An antibody Fv against a glycogen-binding domain

The target was a protein from the Neocallimastigaceae containing an AMP-activated protein kinase glycogen-binding domain, and the sequence used may represent only one domain of it.

Target sequence: MTKQQNKNLQPVLFRWKFGGKKVFLTGTFDNWQVSVPMMLDPEAPEEHIATLYLDRSKTHEFKFIVDGTWRLSADFETCDDHSGNFNNVLYPLPPQLLQHRFSHSKMNYAIPNRR

Starting antibody Fv: VH: EVQLQESGPSLVKPSQTLSLTCSVTGDFITSSLWSWIRKFPGNKLEYMGYINYLGRTYYHPSLKSRISITRDTSKNQYYLQLNSVTTEDTATYYCASGAGTVWGAGTTVTVSS VL: DIVLTQSPATLSVTPGDSVSLSCRASQSVSGDLHWYQQKSHESPRLLIKYATTSVSGIPSRFSGSGSGTDFTLSINSVETEDFGMYFCQQILSRLPTFGGGTKLEIK

The site combined loops with short stretches of strand. The light chain initially covered a largely hydrophobic patch of target Trp16, Phe18, Leu72, Ala74 and Phe86, while the heavy chain met the acidic Asp75 and Glu77, the Leu90 to Leu93 segment, and the tail around Pro112. Numbering is sequential along each chain. All structures and binding changes came from prediction, and none was measured in the laboratory. Each step was compared with the parent sequence, the best design up to that point.

In step 1, the binder with heavy S31K + heavy G98M + light L92I + light S93N was predicted to bind less avidly than the parent sequence. Heavy Ser31 in CDR-H1 had touched target Ile111 and Pro112, Gly98 in CDR-H3 had grazed Ala74 and Asp75, and both CDR-L3 residues had made backbone hydrogen bonds to Thr78. The variant could not be placed reliably, and no single replacement could be blamed.

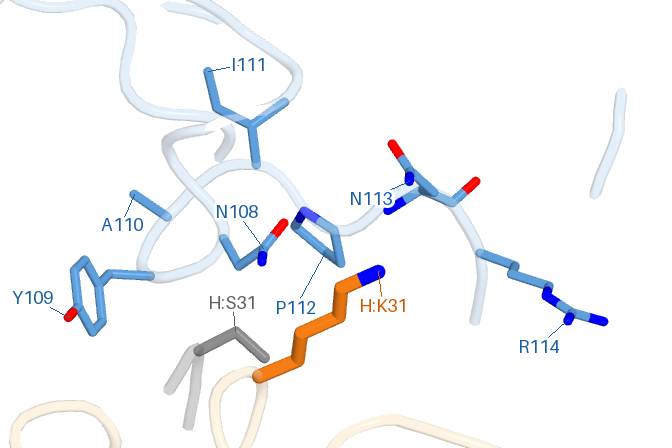
Heavy S31K beside target Asn108 to Arg114, with the old side chain gray, the new one orange and target residues blue. Here and below, any dashes link polar atoms that lie close in one sampled model; some don't hold up in repeat predictions, and the text doesn't count them.

Step 2 made heavy S31N alone, and the predicted verdict was an impaired binder. The serine had packed on target Ile111 and Pro112 and shared a backbone hydrogen bond with Ile111. Asparagine can make the same backbone bond, and the model was too uncertain to explain the decline.

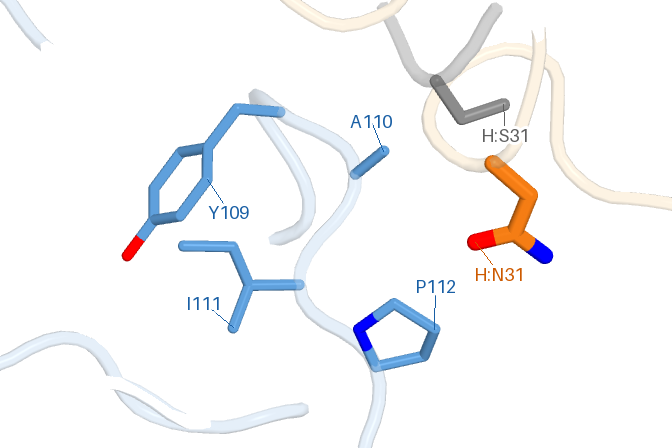
Heavy S31N beside target Tyr109 to Pro112.

In step 3, the computed binding call for heavy L54N was a loss. This CDR-H2 leucine had rested against target Tyr91 and Leu93. No dependable complex emerged, but a polar amide would plausibly cover those hydrophobic side chains poorly.

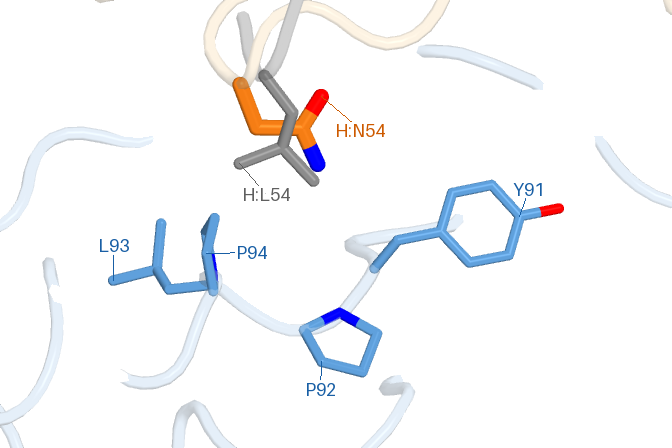
Heavy L54N beside target Tyr91 to Pro94.

For heavy Y53L in step 4, the predicted binding outlook was negative. The CDR-H2 tyrosine had packed on target Leu90 and hydrogen-bonded to the Tyr91 backbone. Leucine has no polar group for such a bond, although the variant's position was too uncertain to establish a cause.

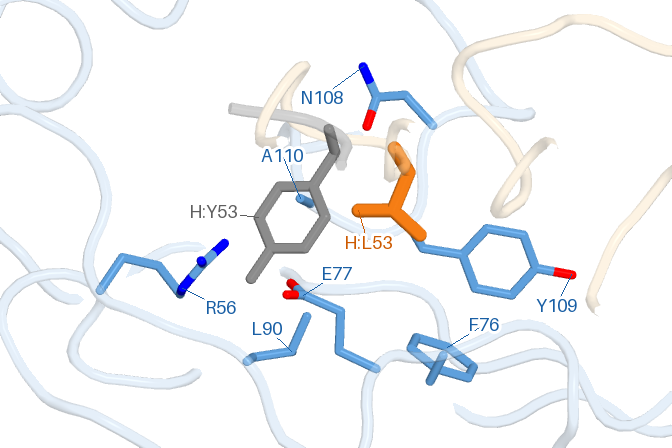
Heavy Y53L near target Phe76, Glu77 and Leu90.

Step 5 introduced heavy T101N, which was expected to bind less avidly than the parent sequence. The CDR-H3 threonine had packed on target Phe18 and hydrogen-bonded to Asp75. Asparagine may have suited this mixed surface less well for want of a methyl group, but no trustworthy structure showed it.

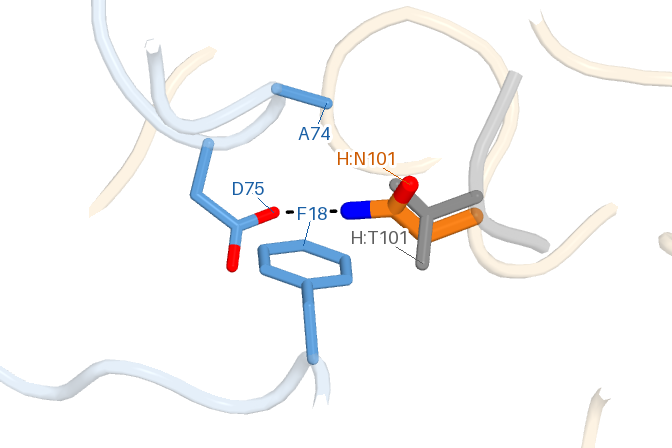
Heavy T101N beside target Phe18, Ala74 and Asp75.

Step 6 made light L92Q, and the modelled verdict was an improved binder. Glutamine kept the leucine's backbone hydrogen bond to target Thr78 and its packing on Phe86, and also reached Leu72. Light Asp32 gained a hydrogen bond to the Leu72 backbone. The longer, unbranched side chain apparently spanned the two hydrophobic residues better, and it entered the parent sequence.

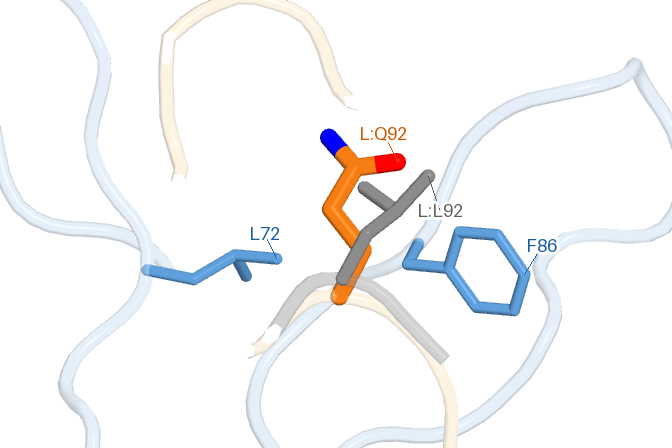
Light L92Q with target Leu72 and Phe86.

In step 7, the predicted binding call for light H34F was a large gain. The CDR-L1 histidine had only brushed target Ala74, whereas phenylalanine packed on both Ala74 and Phe18. A slightly larger, nonpolar ring probably filled this hydrophobic space more completely. The replacement was carried forward.

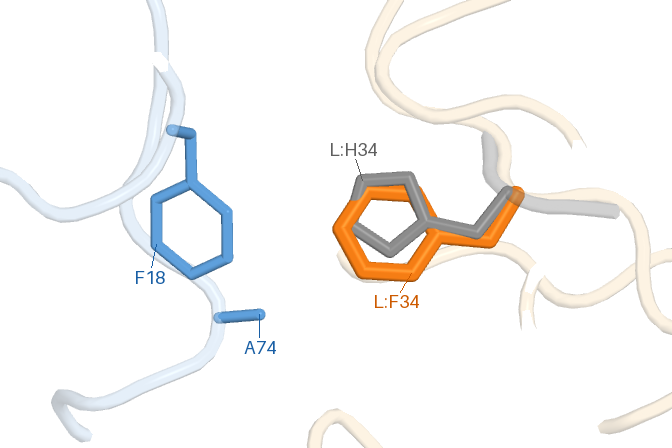
Light H34F with target Phe18 and Ala74.

For heavy N52I + light D32Q + light I91L + light S93Q in step 8, the computed outlook was strongly negative. Heavy Asn52 in CDR-H2 had hydrogen-bonded to target Glu77, which an isoleucine side chain cannot do. Light Asp32 in CDR-L1 had engaged Leu72, while Ile91 and Ser93 in CDR-L3 had met Ala74, Thr78 and Phe86. With no credible arrangement of the complex, the effects could not be separated.

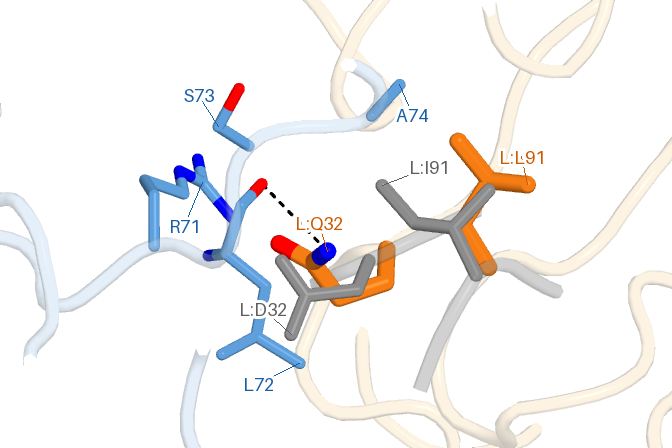
Light D32Q and light I91L near target Arg71 to Ala74.

In step 9, the binder with heavy Y50W + heavy Y53V + heavy G98P + heavy A99F was predicted to bind far less avidly than the parent sequence. The CDR-H2 tyrosines had hydrogen-bonded to target Glu77 and the Tyr91 backbone, and Ala99 in CDR-H3 to the Ala74 backbone. Both hydroxyls were removed, and proline may have constrained CDR-H3, but the binding geometry remained unresolved.

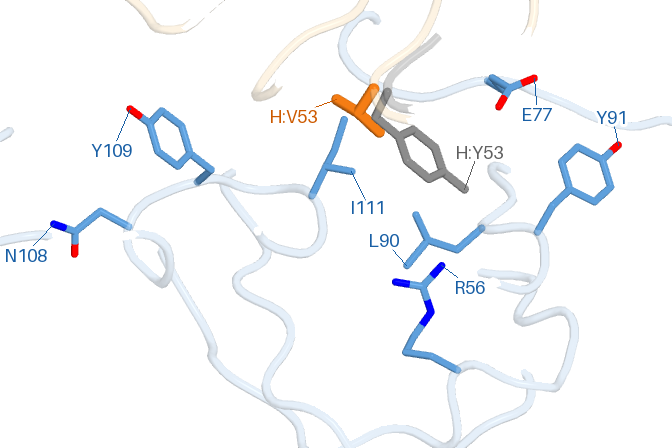
Heavy Y53V near target Glu77, Leu90 and Tyr91.

Step 10 combined heavy S31F + heavy A99F + light Q92L + light R94S, and the predicted verdict was a severely impaired binder. Heavy Phe31 packed on target Tyr109 to Pro112, where serine now made only glancing contact, and Phe99 added packing on Ala74. However, light position 92 lost Leu72, Ser93 lost its bond to Thr78, and Ser94 exchanged the arginine's salt bridge with Glu77 for another bond to Thr78. These CDR-L3 losses may have outweighed the added aromatic contact.

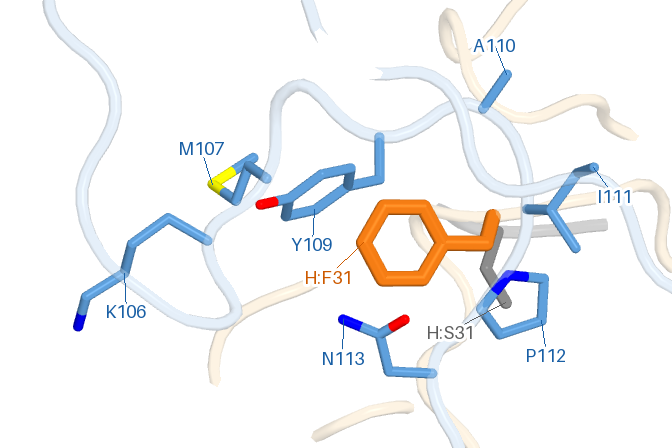
Heavy S31F beside target Tyr109 to Pro112.

In step 11, the computed call for heavy G26Q + heavy Y53G + heavy L54V + light Y50W was essentially no change, and the parent sequence stood. Heavy Gln26 in CDR-H1 only grazed target Arg115, Gly53 gave up Leu90 and Tyr91, and Val54 retained only Leu93. In CDR-L2, tryptophan preserved the tyrosine's packing on Trp16, Phe18 and Arg71 and its bond to the Leu72 backbone, though not the bond to Ala74. Heavy Arg56 gained a bond to the target Pro92 backbone, perhaps offsetting losses elsewhere. Heavy Tyr53 was evidently dispensable in this combination.

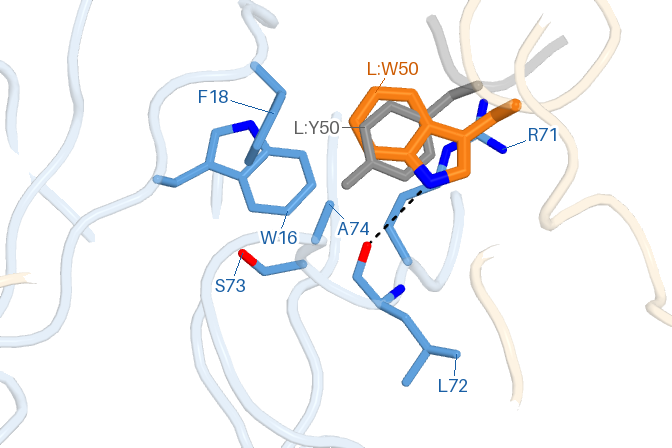
Light Y50W with target Trp16, Phe18, Arg71 and Leu72.

For heavy G26A + heavy Y53T + heavy G98Q + light Y50I in step 12, the predicted outlook was negative. Heavy Ala26 and Thr53 made little or no contact. Light Ile50 still packed on target Trp16, Phe18 and Arg71, but lacked the bonds to the Leu72 and Ala74 backbone. Heavy Gln98 packed on Asp75, while neighboring Ala99 and Thr101 lost their hydrogen bonds. Either group of lost bonds could have contributed.

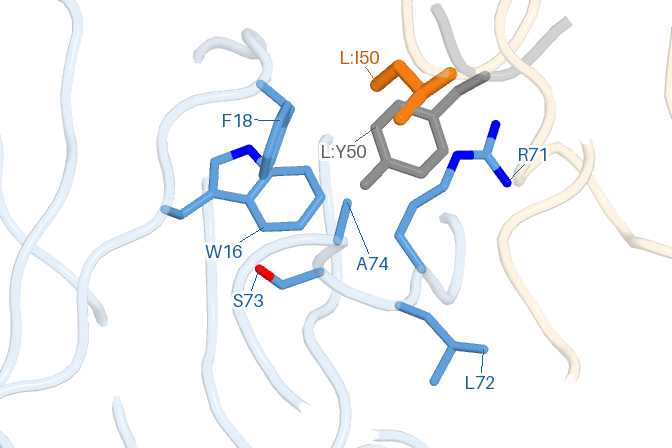
Light Y50I with target Trp16, Phe18, Arg71 and Leu72.

Step 13 introduced heavy L54K, which was expected to bind far less avidly than the parent sequence. Leucine had packed on target Tyr91, Leu93 and Pro94, whereas lysine scarcely reached Leu93. Together with the asparagine and valine variants, this suggested a preference for a nonpolar side chain.

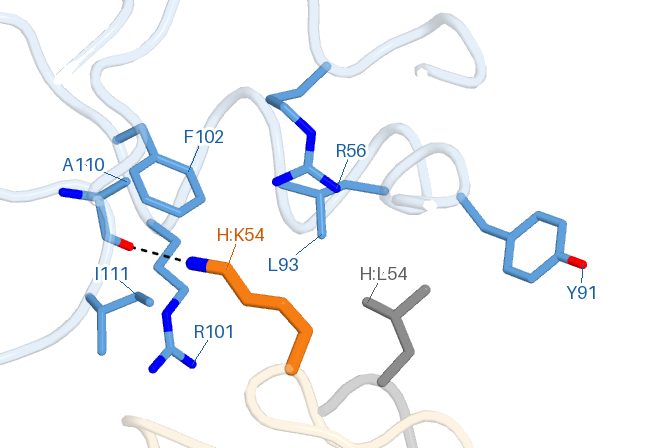
Heavy L54K near target Tyr91 and Leu93.

Step 14 returned to heavy S31N, and the predicted verdict was an equivalent binder, which was not retained. Faint contacts with target Met107 to Ile111 gave way to a faint one with Asn113, and heavy Ser32 gained a bond to the Asp75 backbone. Position 31 had loosened its hold since step 2, which may explain why the same replacement now mattered little.

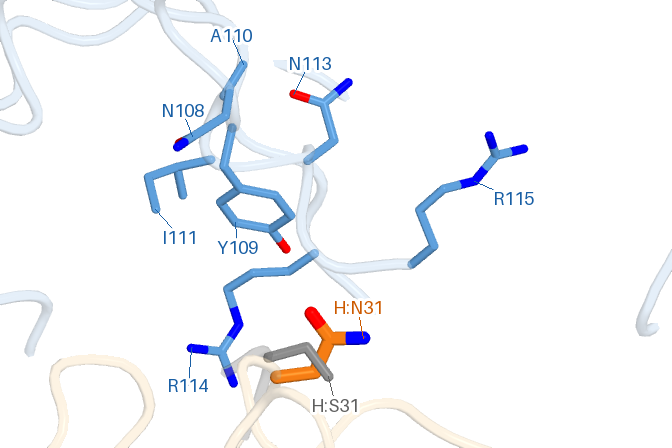
Heavy S31N near target Asn108 to Arg115.

In step 15, the modelled binding call for heavy G98D was a loss. Aspartate packed on target Phe18, Ala74 and Asp75, far more than glycine had, but brought its negative charge close to Asp75. The binder shifted, gaining a salt bridge from heavy Arg56 to Glu77 while losing the hydrogen bonds of heavy Tyr53 and Ala99. Uncompensated repulsion was a plausible cause.

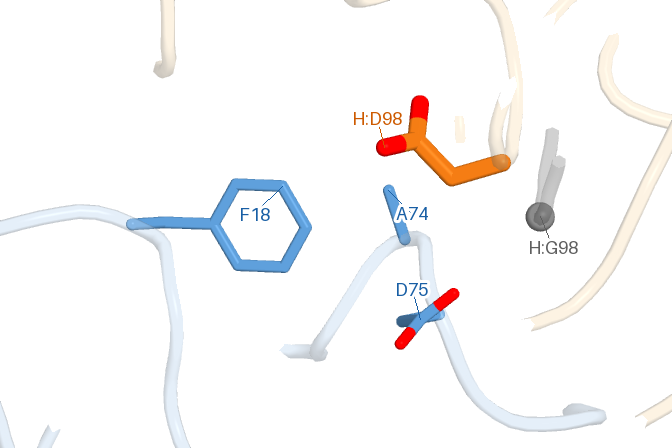
Heavy G98D with target Phe18, Ala74 and Asp75.

For light Q92F in step 16, the predicted outlook was strongly negative. Phenylalanine packed on target Asn85 as well as Leu72 and Phe86, but the backbone hydrogen bond to Thr78 disappeared. The rigid ring may have displaced a backbone that both leucine and glutamine had left in bonding position.

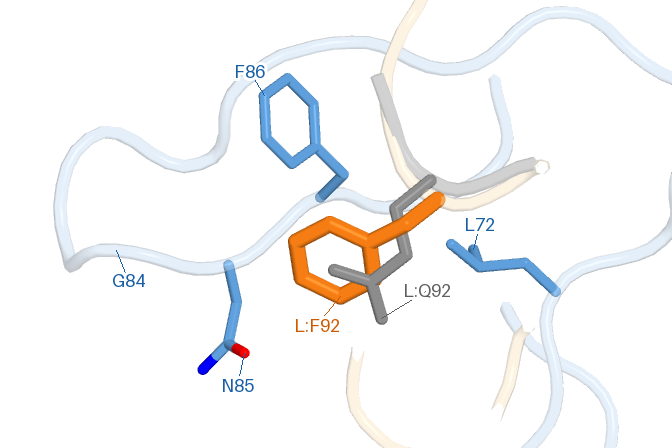
Light Q92F with target Leu72, Asn85 and Phe86.

In step 17, the binder with heavy Y53R was predicted to bind more avidly than the parent sequence, and took its place. Arginine left the tyrosine's partners, target Leu90 and Tyr91, to pack on Phe76 and hydrogen-bond to the Asp75 backbone. A long, positive side chain probably suited this acidic loop, even though heavy Thr101 and light Asp32 lost hydrogen bonds and light Phe34 lost contact with Phe18.

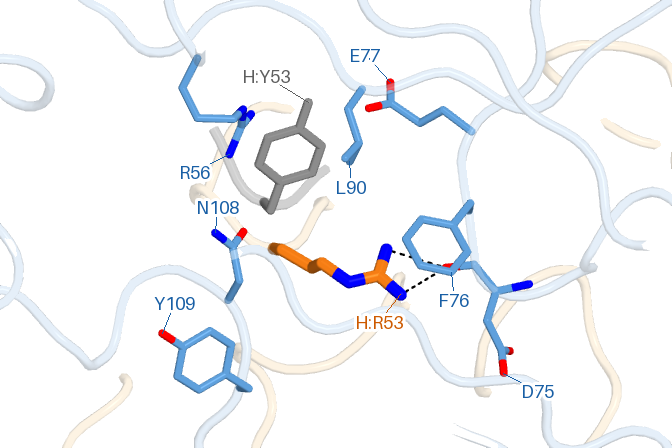
Heavy Y53R with target Asp75, Phe76, Glu77 and Leu90.

Step 18 combined heavy S31N + heavy G98D + light K49L + light S93T, and the computed verdict was an improved binder, so all four were kept. Heavy Asp98 still lay near target Asp75 but now formed a salt bridge with Lys17, while Asn31 remained peripheral. In the light framework, Leu49 kept the lysine's packing on Phe18 without its hydrogen bond, and in CDR-L3 Thr93 traded a bond to Thr78 for packing on Phe86. Heavy Asp27 gained a salt bridge with Arg114, although heavy Ala99 and Thr101 lost contacts. The Lys17 pairing and the inherited heavy Arg53 may have made Asp98 tolerable, but no replacement could be credited alone.

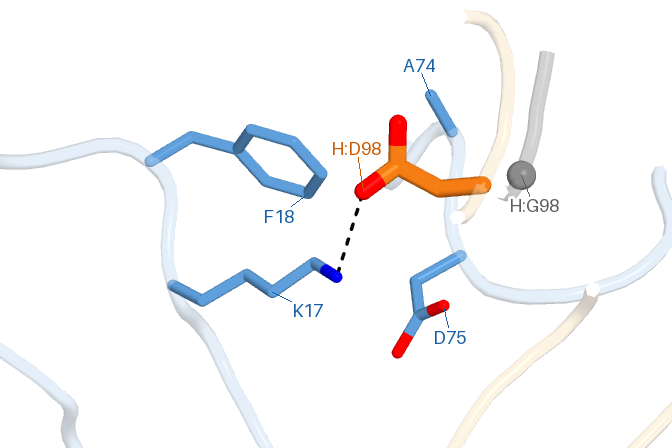
Heavy G98D with target Lys17, Phe18, Ala74 and Asp75.

This design was the best overall, with a confidently modelled interface and predicted binding far better than at the start. It carried heavy S31N + Y53R + G98D and light H34F + K49L + L92Q + S93T.

Final sequence: VH: EVQLQESGPSLVKPSQTLSLTCSVTGDFITNSLWSWIRKFPGNKLEYMGYINRLGRTYYHPSLKSRISITRDTSKNQYYLQLNSVTTEDTATYYCASDAGTVWGAGTTVTVSS VL: DIVLTQSPATLSVTPGDSVSLSCRASQSVSGDLFWYQQKSHESPRLLILYATTSVSGIPSRFSGSGSGTDFTLSINSVETEDFGMYFCQQIQTRLPTFGGGTKLEIK

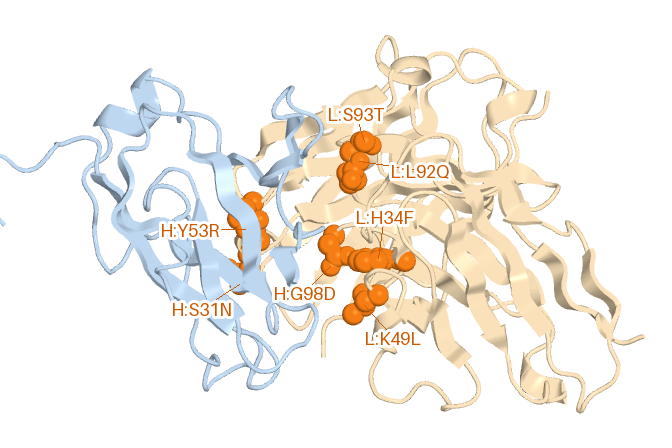
The whole final complex, with the target pale blue, the binder pale orange and side chains that differ from the start as orange spheres.

The predictions favored close cover of the target's hydrophobic patch by the light chain: phenylalanine at 34 against Phe18 and Ala74, an aromatic residue able to donate a hydrogen bond at 50 against Trp16, Phe18 and Arg71, and flexible glutamine at 92 across Leu72 and Phe86, with its backbone bonded to Thr78. On the acidic loop they favored positive and hydrogen-bonding partners. Heavy Arg53 paired with target Asp75, while heavy Tyr50, Asn52 and Arg56 and light Arg94 surrounded Glu77. Heavy position 54, which finally packed on Tyr109, fared best when nonpolar.

They disfavored a polar or charged residue at heavy 54, a bulky ring at light 92, and an acid at heavy 98 without positive partners nearby. Added packing was generally not predicted to help when it came at the expense of bonds to the target's Leu72 to Thr78 segment without new ones in their place.